Client: The target is the phosphocarrier protein HPr from Planctomycetota: MPVYHATRIVVVRHADGLHARPAEMVARQAMQYKSRVELVRDQRRIDARSILNILTLGAECGVQLIVEAEGDDADAAVEAIARLIESEFTTEAPSHEQRPCGDGG

The starting nanobody, numbered sequentially along its chain, is: EVQLVESGGGLVQPGGSLRLSCAASGRTSSISYMGWFRQAPGQEREFVALIKLSDGRPDYSDSAKGRFTISRDNAKNTVYLQMNSLKPEDTGVYFCAAVDVDVPDGYYWGQGTQVTVSS

Backbone model:
Amino acid sequence: MPVYHATRIVVVRHADGLHARPAEMVARQAMQYKSRVELVRDQRRIDARSILNILTLGAECGVQLIVEAEGDDADAAVEAIARLIESEFTTEAPSHEQRPCGDGG
Amino acid sequence: EVQLVESGGGLVQPGGSLRLSCAASGRTSSISYMGWFRQAPGQEREFVALIKLSDGRPDYSDSAKGRFTISRDNAKNTVYLQMNSLKPEDTGVYFCAAVDVDVPDGYYWGQGTQVTVSS
């Protein structure tokens, strides 16, 4: 029986990183999928359904993560989670250039 | 290693208020977040509120927003949850949580304090 696997490299683009509110949103989204979703930073692998686990990554703006999923809806799960992580969480109106973090120069 | 001690739970009538406290001890200087989860019997723990200790930014669940306020006292390594307009569905054990982003699996739970909202 084939097992669906999906993986995507993402960069955190929330201006304040994966703090409690973005972490909660990721966890709630991961719960909508049958697939087991994990986030990986360096050698640390955490369950994306756990707010506290996500917070332990310390993923500030600009940090690279790997989103991995395994299950029937793995592709959809990875896409949804990756889009959340790459979003700015809130709409910024003052600038049309979207460089929210990691590039202050 | 971090120890968390909750207090302030109790029995209160619907519409009432309670203030929970959670004091952290041990290796507290690297704690990044503190906050509250709750668990009703037979249910999984549910997020209530978290606060980032470095800047005091709070985050709330939908069920808590507008009724509960999380705050901190960094000098005492303590966070508070002011719960107003309590409803019977708020009944459960409230657990303090803390997160240390510098430690693998660096999250900690308290023992819990019972909150019962009943007439």

Consultant: Every structure and outcome here is a computed prediction, untested by experiment.

Client: Does Y33→K with L50→S give this binder better affinity than the starting design has?

Consultant: No, far poorer predicted affinity. Y33 in CDR1 rests on target H19 and L55, and L50 in CDR2 on target A20. The variant has no reliable pose, perhaps because a charged lysine and a small serine supply little of that nonpolar surface. The starting design remains the incumbent.

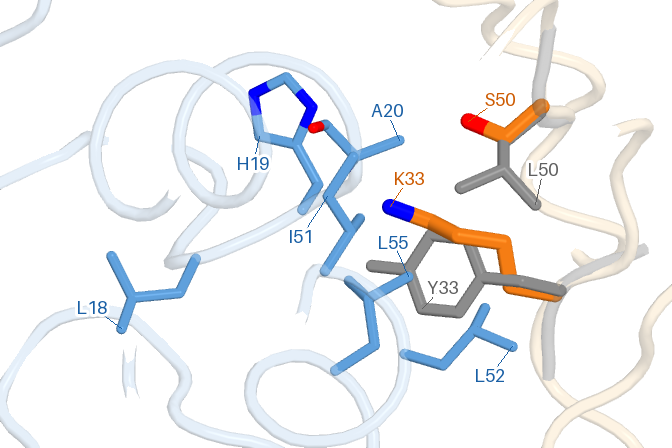
Y33→K and L50→S overlaid on the earlier pose near target H19, A20 and L55, with old side chains gray, new ones orange and target residues blue. Each close-up shows one of several predicted models, with close polar atoms joined by dashes; only those that persist from model to model count as bonds in the text.

Client: Rate L50→W with G106→E: helps, hurts, or neutral?

Consultant: It hurts predicted binding. Tryptophan may be too bulky where leucine meets target A20, while glutamate adds charge where CDR3's G106 only grazes target T56. With no dependable pose, either could be responsible.

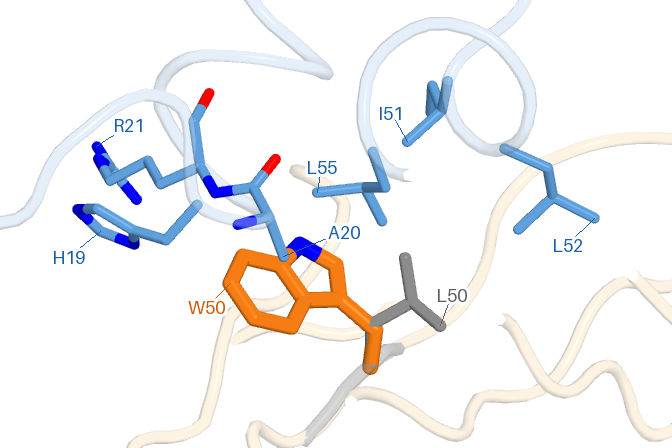
L50→W overlaid on the earlier pose, near target H19, A20 and R21.

Client: Does L50→I with Y107→L improve binding, or is it a liability?

Consultant: It's a predicted liability. Y107 in CDR3 lies against target L52 and N53, and the variant's placement is uncertain. Both replacements are hydrophobic, so shape may matter: isoleucine branches earlier than leucine, and leucine lacks tyrosine's broad ring.

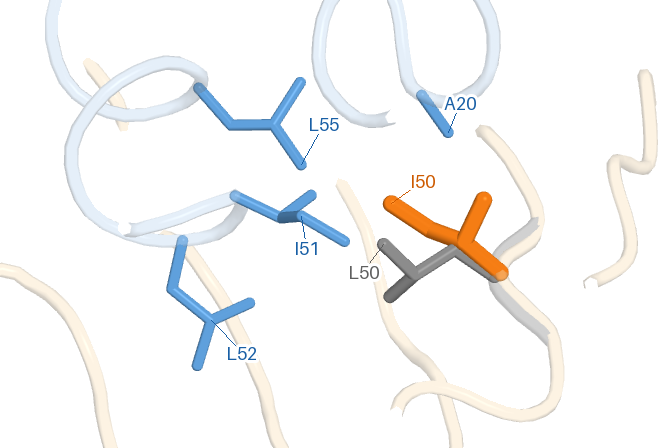
L50→I overlaid on the earlier pose, near target A20, I51 and L55.

Client: How's binding affected by K52→L with R57→Y?

Consultant: Negatively, in the prediction. In CDR2, R57 forms a salt bridge with target D16, and K52 skims target D16 and E60. No trustworthy pose emerges. Removing both positive charges beside these acidic loop residues is a plausible cause.

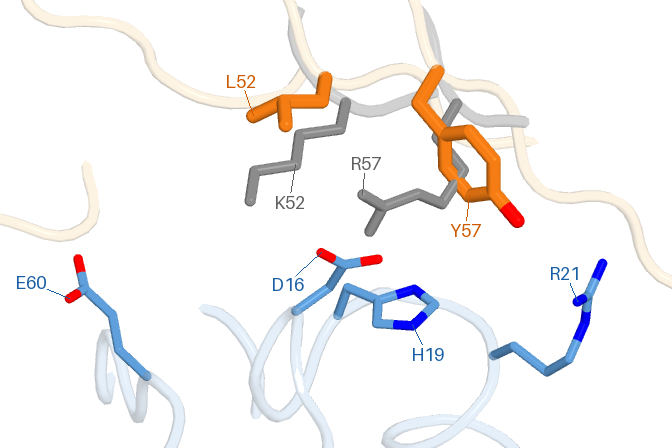
K52→L and R57→Y, with target D16, H19, R21 and E60.

Client: Does the Y33→W, V99→Y variant enhance binding?

Consultant: No, it sharply reduces predicted binding. V99 in CDR3 nestles against L52, L55 and T56 on a target helix, and binder Y33 touches that same L55. Enlarging both may crowd the patch, though the model cannot place the variant well enough to tell.

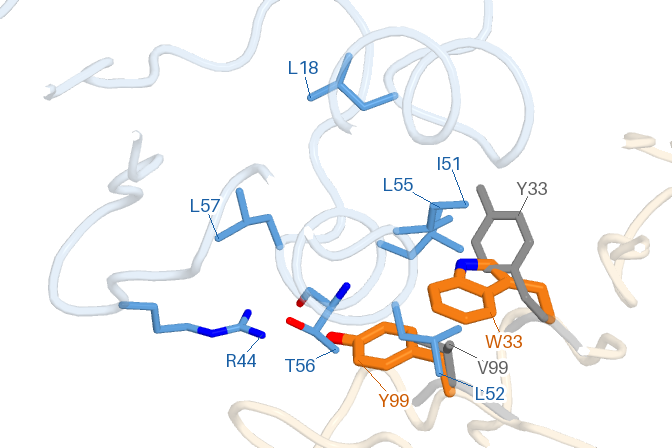
Y33→W and V99→Y overlaid on the earlier pose, near target L52, L55 and T56.

Client: Would L50→F with A97→N be considered affinity-maturing?

Consultant: No, it erodes predicted affinity badly, leaving no credible pose. A97 in CDR3 puts a methyl group against target L52, which offers asparagine's amide no hydrogen-bonding partner on its side chain. Phenylalanine may also fit poorly against target A20.

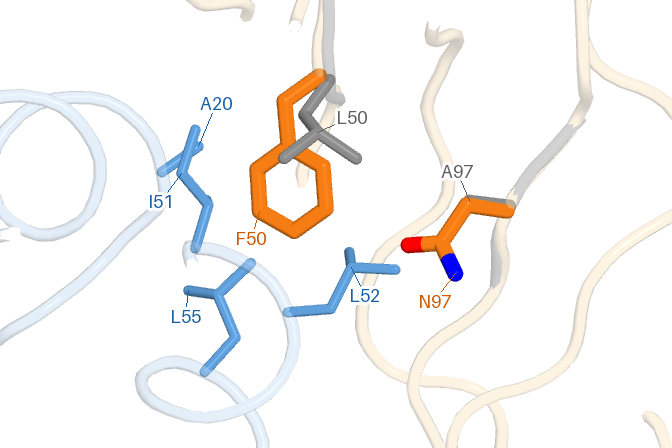
L50→F and A97→N overlaid on the earlier pose, near target A20 and L52.

Client: Does V99→F with G106→H give better affinity than the incumbent has?

Consultant: No, poorer modelled affinity, and the docking is unsettled. Rings replace a compact valine and a glycine, both near target T56. Space may be tight there, or the CDR3 loop may need glycine's flexibility.

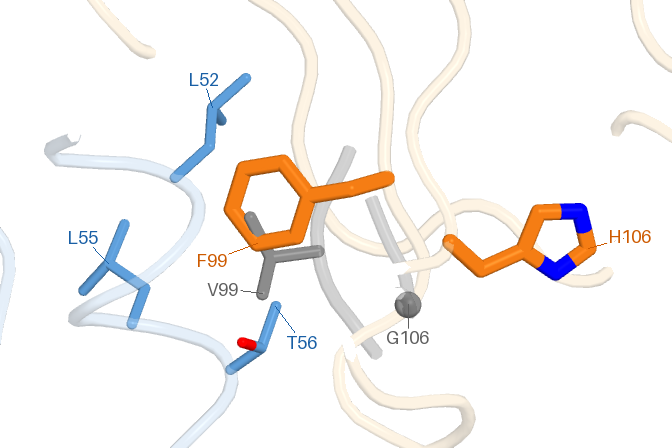
V99→F and G106→H, with target L52, L55 and T56.

Client: How would you rate R57→D with Y107→R?

Consultant: It hurts a great deal, by prediction. Aspartate puts a negative charge where arginine paired with target D16, and the new arginine replaces a ring lying on target L52. Both look chemically mismatched, but no firm pose confirms either explanation.

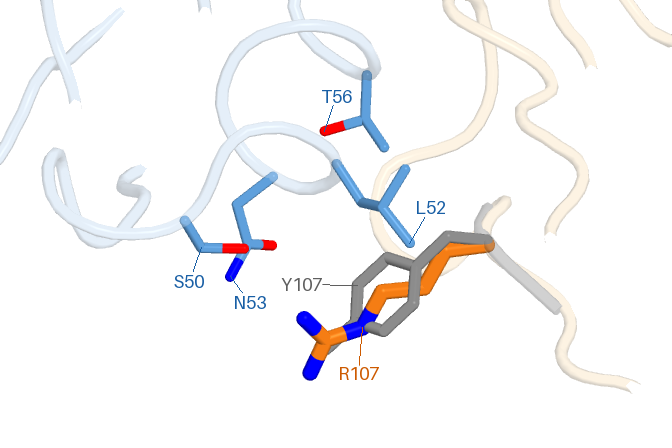
Y107→R overlaid on the earlier pose, near target L52, N53 and T56.

Client: Is R57→E with V99→Q an improvement or a liability?

Consultant: A liability, as computed. Glutamate cannot keep the salt bridge to target D16, and glutamine is longer and more polar than the valine against target L52 and L55. These are inferences, since the variant's position is unresolved.

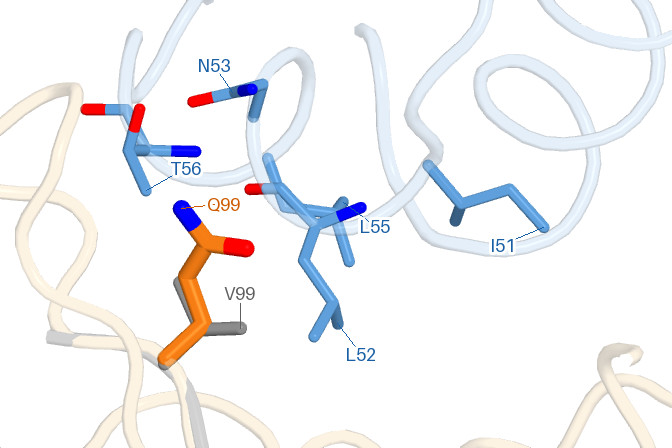
V99→Q overlaid on the earlier pose, near target L52, L55 and T56.

Client: What do L50→M and A97→Y do to binding?

Consultant: They are predicted to weaken it. Methionine is a fairly mild replacement against target A20, but tyrosine needs much more room than alanine beside target L52. The pose is again doubtful, so blame stays unassigned, and the starting design is still the incumbent.

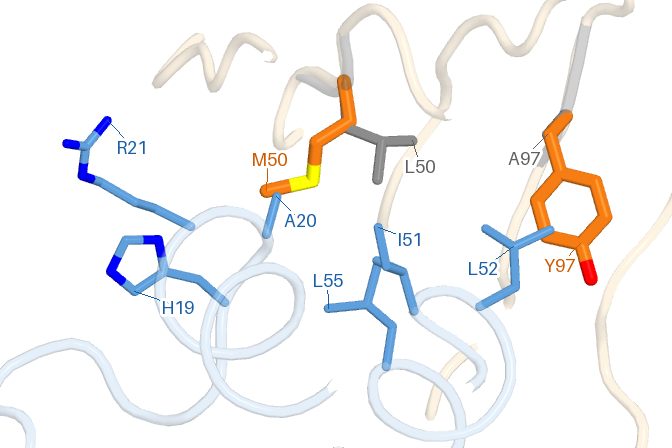
L50→M and A97→Y overlaid on the earlier pose, near target A20 and L52.

Client: Does the S29→F, V101→Q variant enhance binding?

Consultant: Yes, it enhances predicted binding and becomes the incumbent. V101 in CDR3 touches target T56 and G58 and hydrogen-bonds through its backbone to target R44. Q101 stays against T56 and gains a hydrogen bond to the backbone of target L55, which may suit an amide at the helix's end. Framework D62 also gains a salt bridge with target R21. Position 29 in CDR1 makes no lasting contact either way, though an indirect contribution is possible.

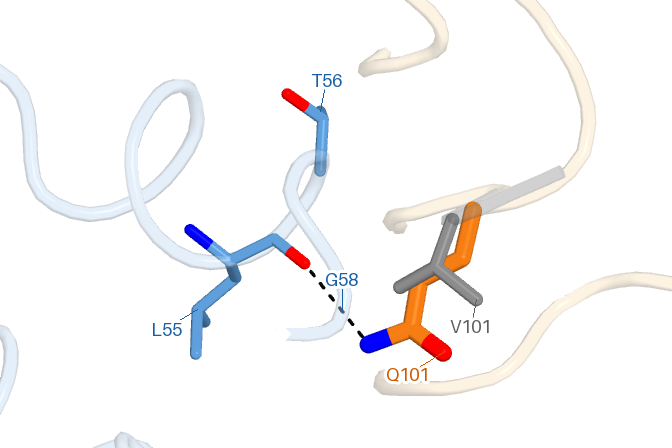
V101→Q, with target L55, T56 and G58.

Client: Would K52→R with P104→Y mature affinity?

Consultant: Yes, predicted affinity rises, and both are carried forward. P104 in CDR3 has no stable contact, whereas Y104 lies against target R44 and hydrogen-bonds to the backbone of target R45, extending the interface onto a strand. The incumbent's K52 forms a salt bridge with target E60, while R52 merely brushes target D16. That makes tyrosine the likelier contributor, though it isn't tested alone.

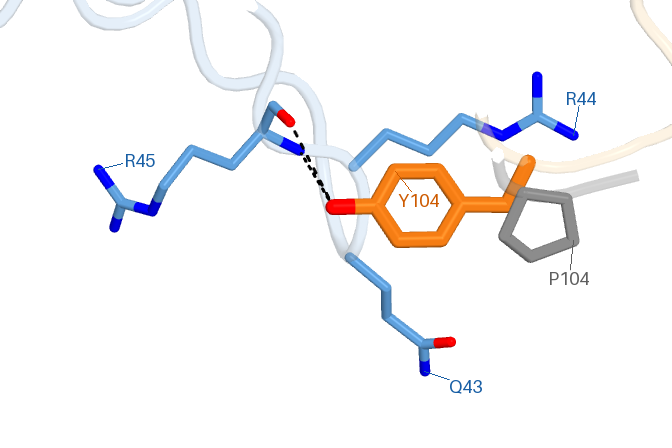
P104→Y, with target Q43, R44 and R45.

Client: Does V99→D with G106→S beat the incumbent's affinity?

Consultant: No, predicted affinity is much poorer, with no convincing pose. Burying a carboxylate against target L52 and L55, where valine sat, is probably costly. Serine might also constrain the loop near target T56.

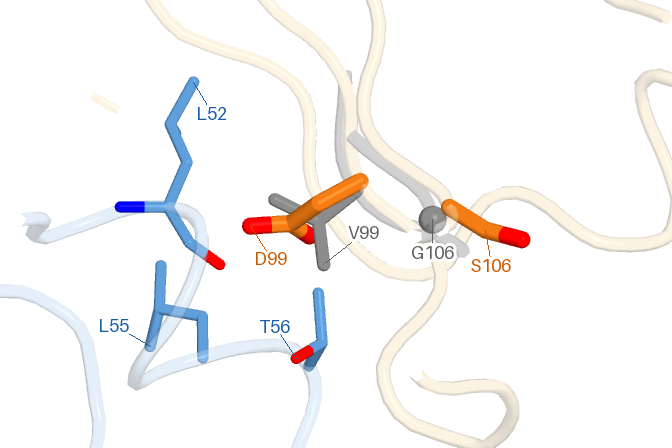
V99→D and G106→S overlaid on the earlier pose, near target L52, L55 and T56.

Client: Rate D102→S with V103→I.

Consultant: It helps in the prediction, giving a new incumbent. Both CDR3 positions start with only glancing contact with target R44. I103 stays that way, but S102 makes a hydrogen bond to R44 through its own backbone. Since no new side-chain bond is involved, the pair may work by settling the loop against the strand.

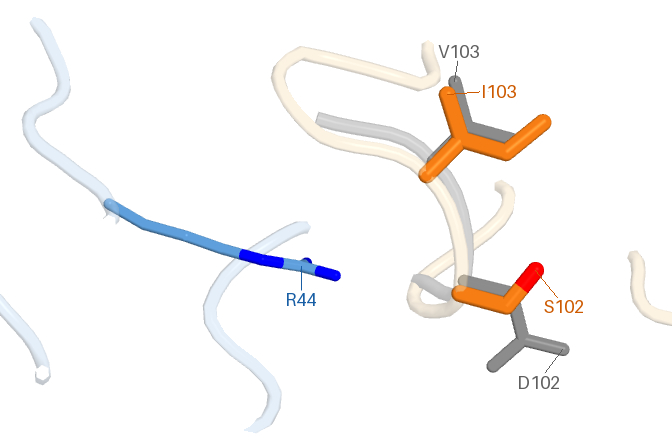
D102→S and V103→I beside target R44.

Client: Does Q101→I with Y107→D improve binding, or is it a liability?

Consultant: It's a severe predicted liability, and the pose becomes unreliable. Isoleucine has no amide to reproduce Q101's hydrogen bond to the backbone of target L55. Aspartate replaces a ring that now covers target L52, N53 and T56 with a small charged group. Either could matter.

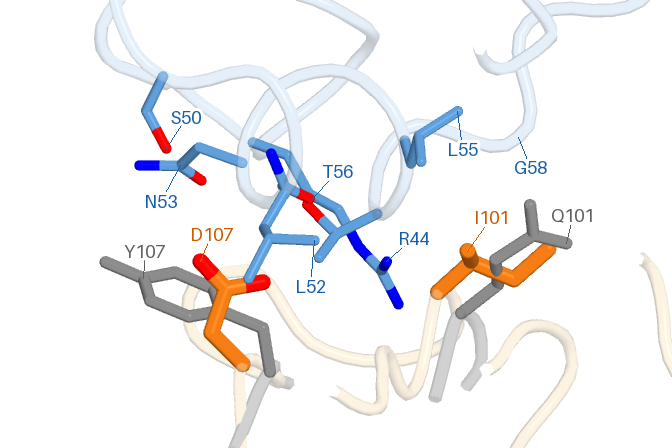
Q101→I and Y107→D overlaid on the earlier pose, near target L52, N53, L55 and T56.

Client: How's binding affected by R57→S with I103→Y?

Consultant: Very negatively, as modelled. S57 loses the salt bridge to target D16 and has no consistent contact, while Y103 only skims target R44 and T56. Binder D59 gains a hydrogen bond to the backbone of target R21, evidently too little to compensate. The lost charge pair is a likely cause, since every variant replacing R57 fares worse.

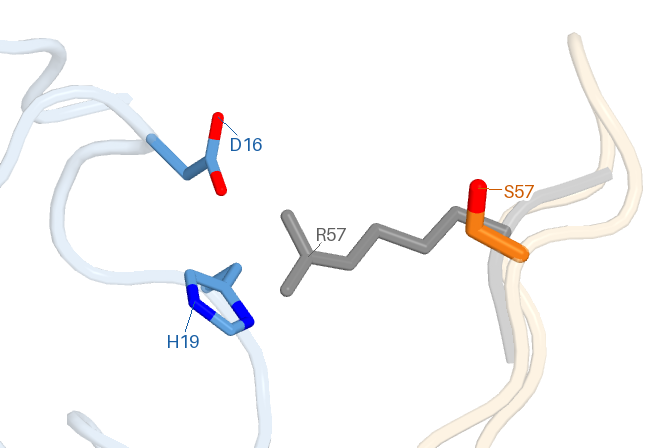
R57→S, with target D16 and H19.

Client: Does the L53→W, D55→S variant enhance binding?

Consultant: Yes, predicted binding improves, and this becomes the incumbent. Neither CDR2 position holds a contact with the target before or after, so direct contacts don't explain it. Binder R52 does gain a salt bridge with target E60, perhaps because the loop shifts or loses a nearby negative charge.

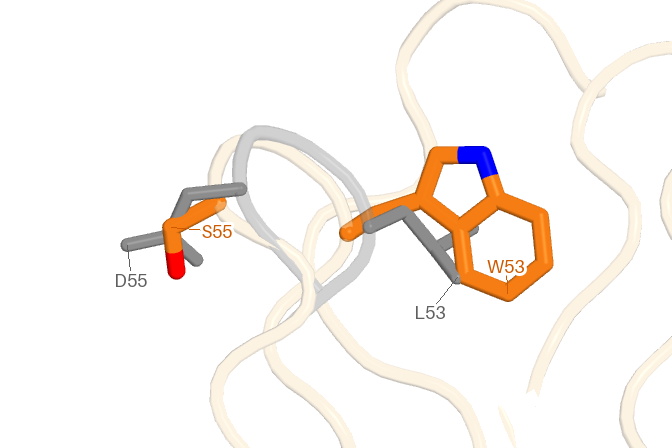
L53→W and D55→S, with no target residue close enough to draw.

Client: Would D59→I with V99→L count as affinity-maturing?

Consultant: No, it greatly erodes predicted affinity. I59 in CDR2 still touches target A20 and R21 but lacks aspartate's hydrogen bonds to target H19 and the A20 backbone. L99 keeps valine's partners, target L52, L55 and T56. Elsewhere, binder L50 moves from target A20 to I51, and binder R52 and R57 lose their salt bridges, although binder D105 gains one with target R44. Losing D59's anchoring or enlarging position 99 could each shift the interface.

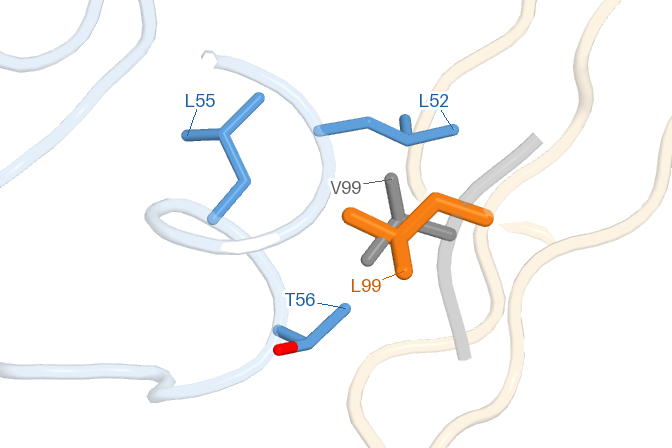
V99→L, with target L52, L55 and T56.

Client: Does I103→D with Y104→R give better affinity than the incumbent has?

Consultant: No, far poorer predicted affinity. D103 still only grazes target R44. R104 gives up tyrosine's packing on R44 and its hydrogen bond to the backbone of target R45, possibly repelled by those arginines. Binder V99 also loses contact with target L52.

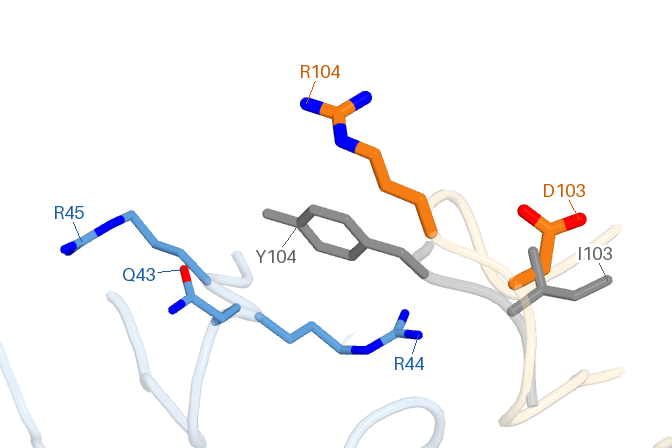
I103→D and Y104→R, with target Q43, R44 and R45.

Client: Which design is best overall?

Consultant: The one carrying S29→F, K52→R, L53→W, D55→S, V101→Q, D102→S, V103→I and P104→Y. It is predicted to bind far better than the start, with a confidently modelled interface. Its sequence is: EVQLVESGGGLVQPGGSLRLSCAASGRTFSISYMGWFRQAPGQEREFVALIRWSSGRPDYSDSAKGRFTISRDNAKNTVYLQMNSLKPEDTGVYFCAAVDQSIYDGYYWGQGTQVTVSS

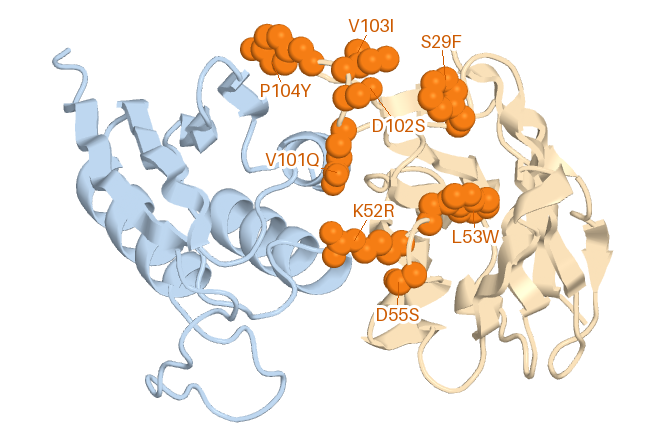
The whole final complex, with the target pale blue, the binder pale orange and side chains that differ from the start as orange spheres.

Client: What does this target want from a binder?

Consultant: The predictions favor a close-fitting nonpolar surface over the target's helical I51, L52, L55 and T56. The binder supplies it with small A97 and V99, surrounded by aromatic Y33, F37, F47, Y107 and W109, while its L50 meets target A20.

Around that core, they favor matched polar partners: binder R57 and R52 for target D16 and E60, binder D62 for target R21, and binder D59 for target H19 and the A20 backbone. In CDR3, they favor an amide at 101 reaching the target's L55 backbone, with S102 and aromatic Y104 along target R44 and R45.

They disfavor extra bulk or polarity at binder positions 97 and 99, replacing Y33, L50, G106 or Y107, removing R57's charge or D59's hydrogen bonds, and putting a positive charge at 104. Because every substitution comes paired with another, these preferences are inferred, and the best supported are those that recur, at L50, R57, V99 and Y107.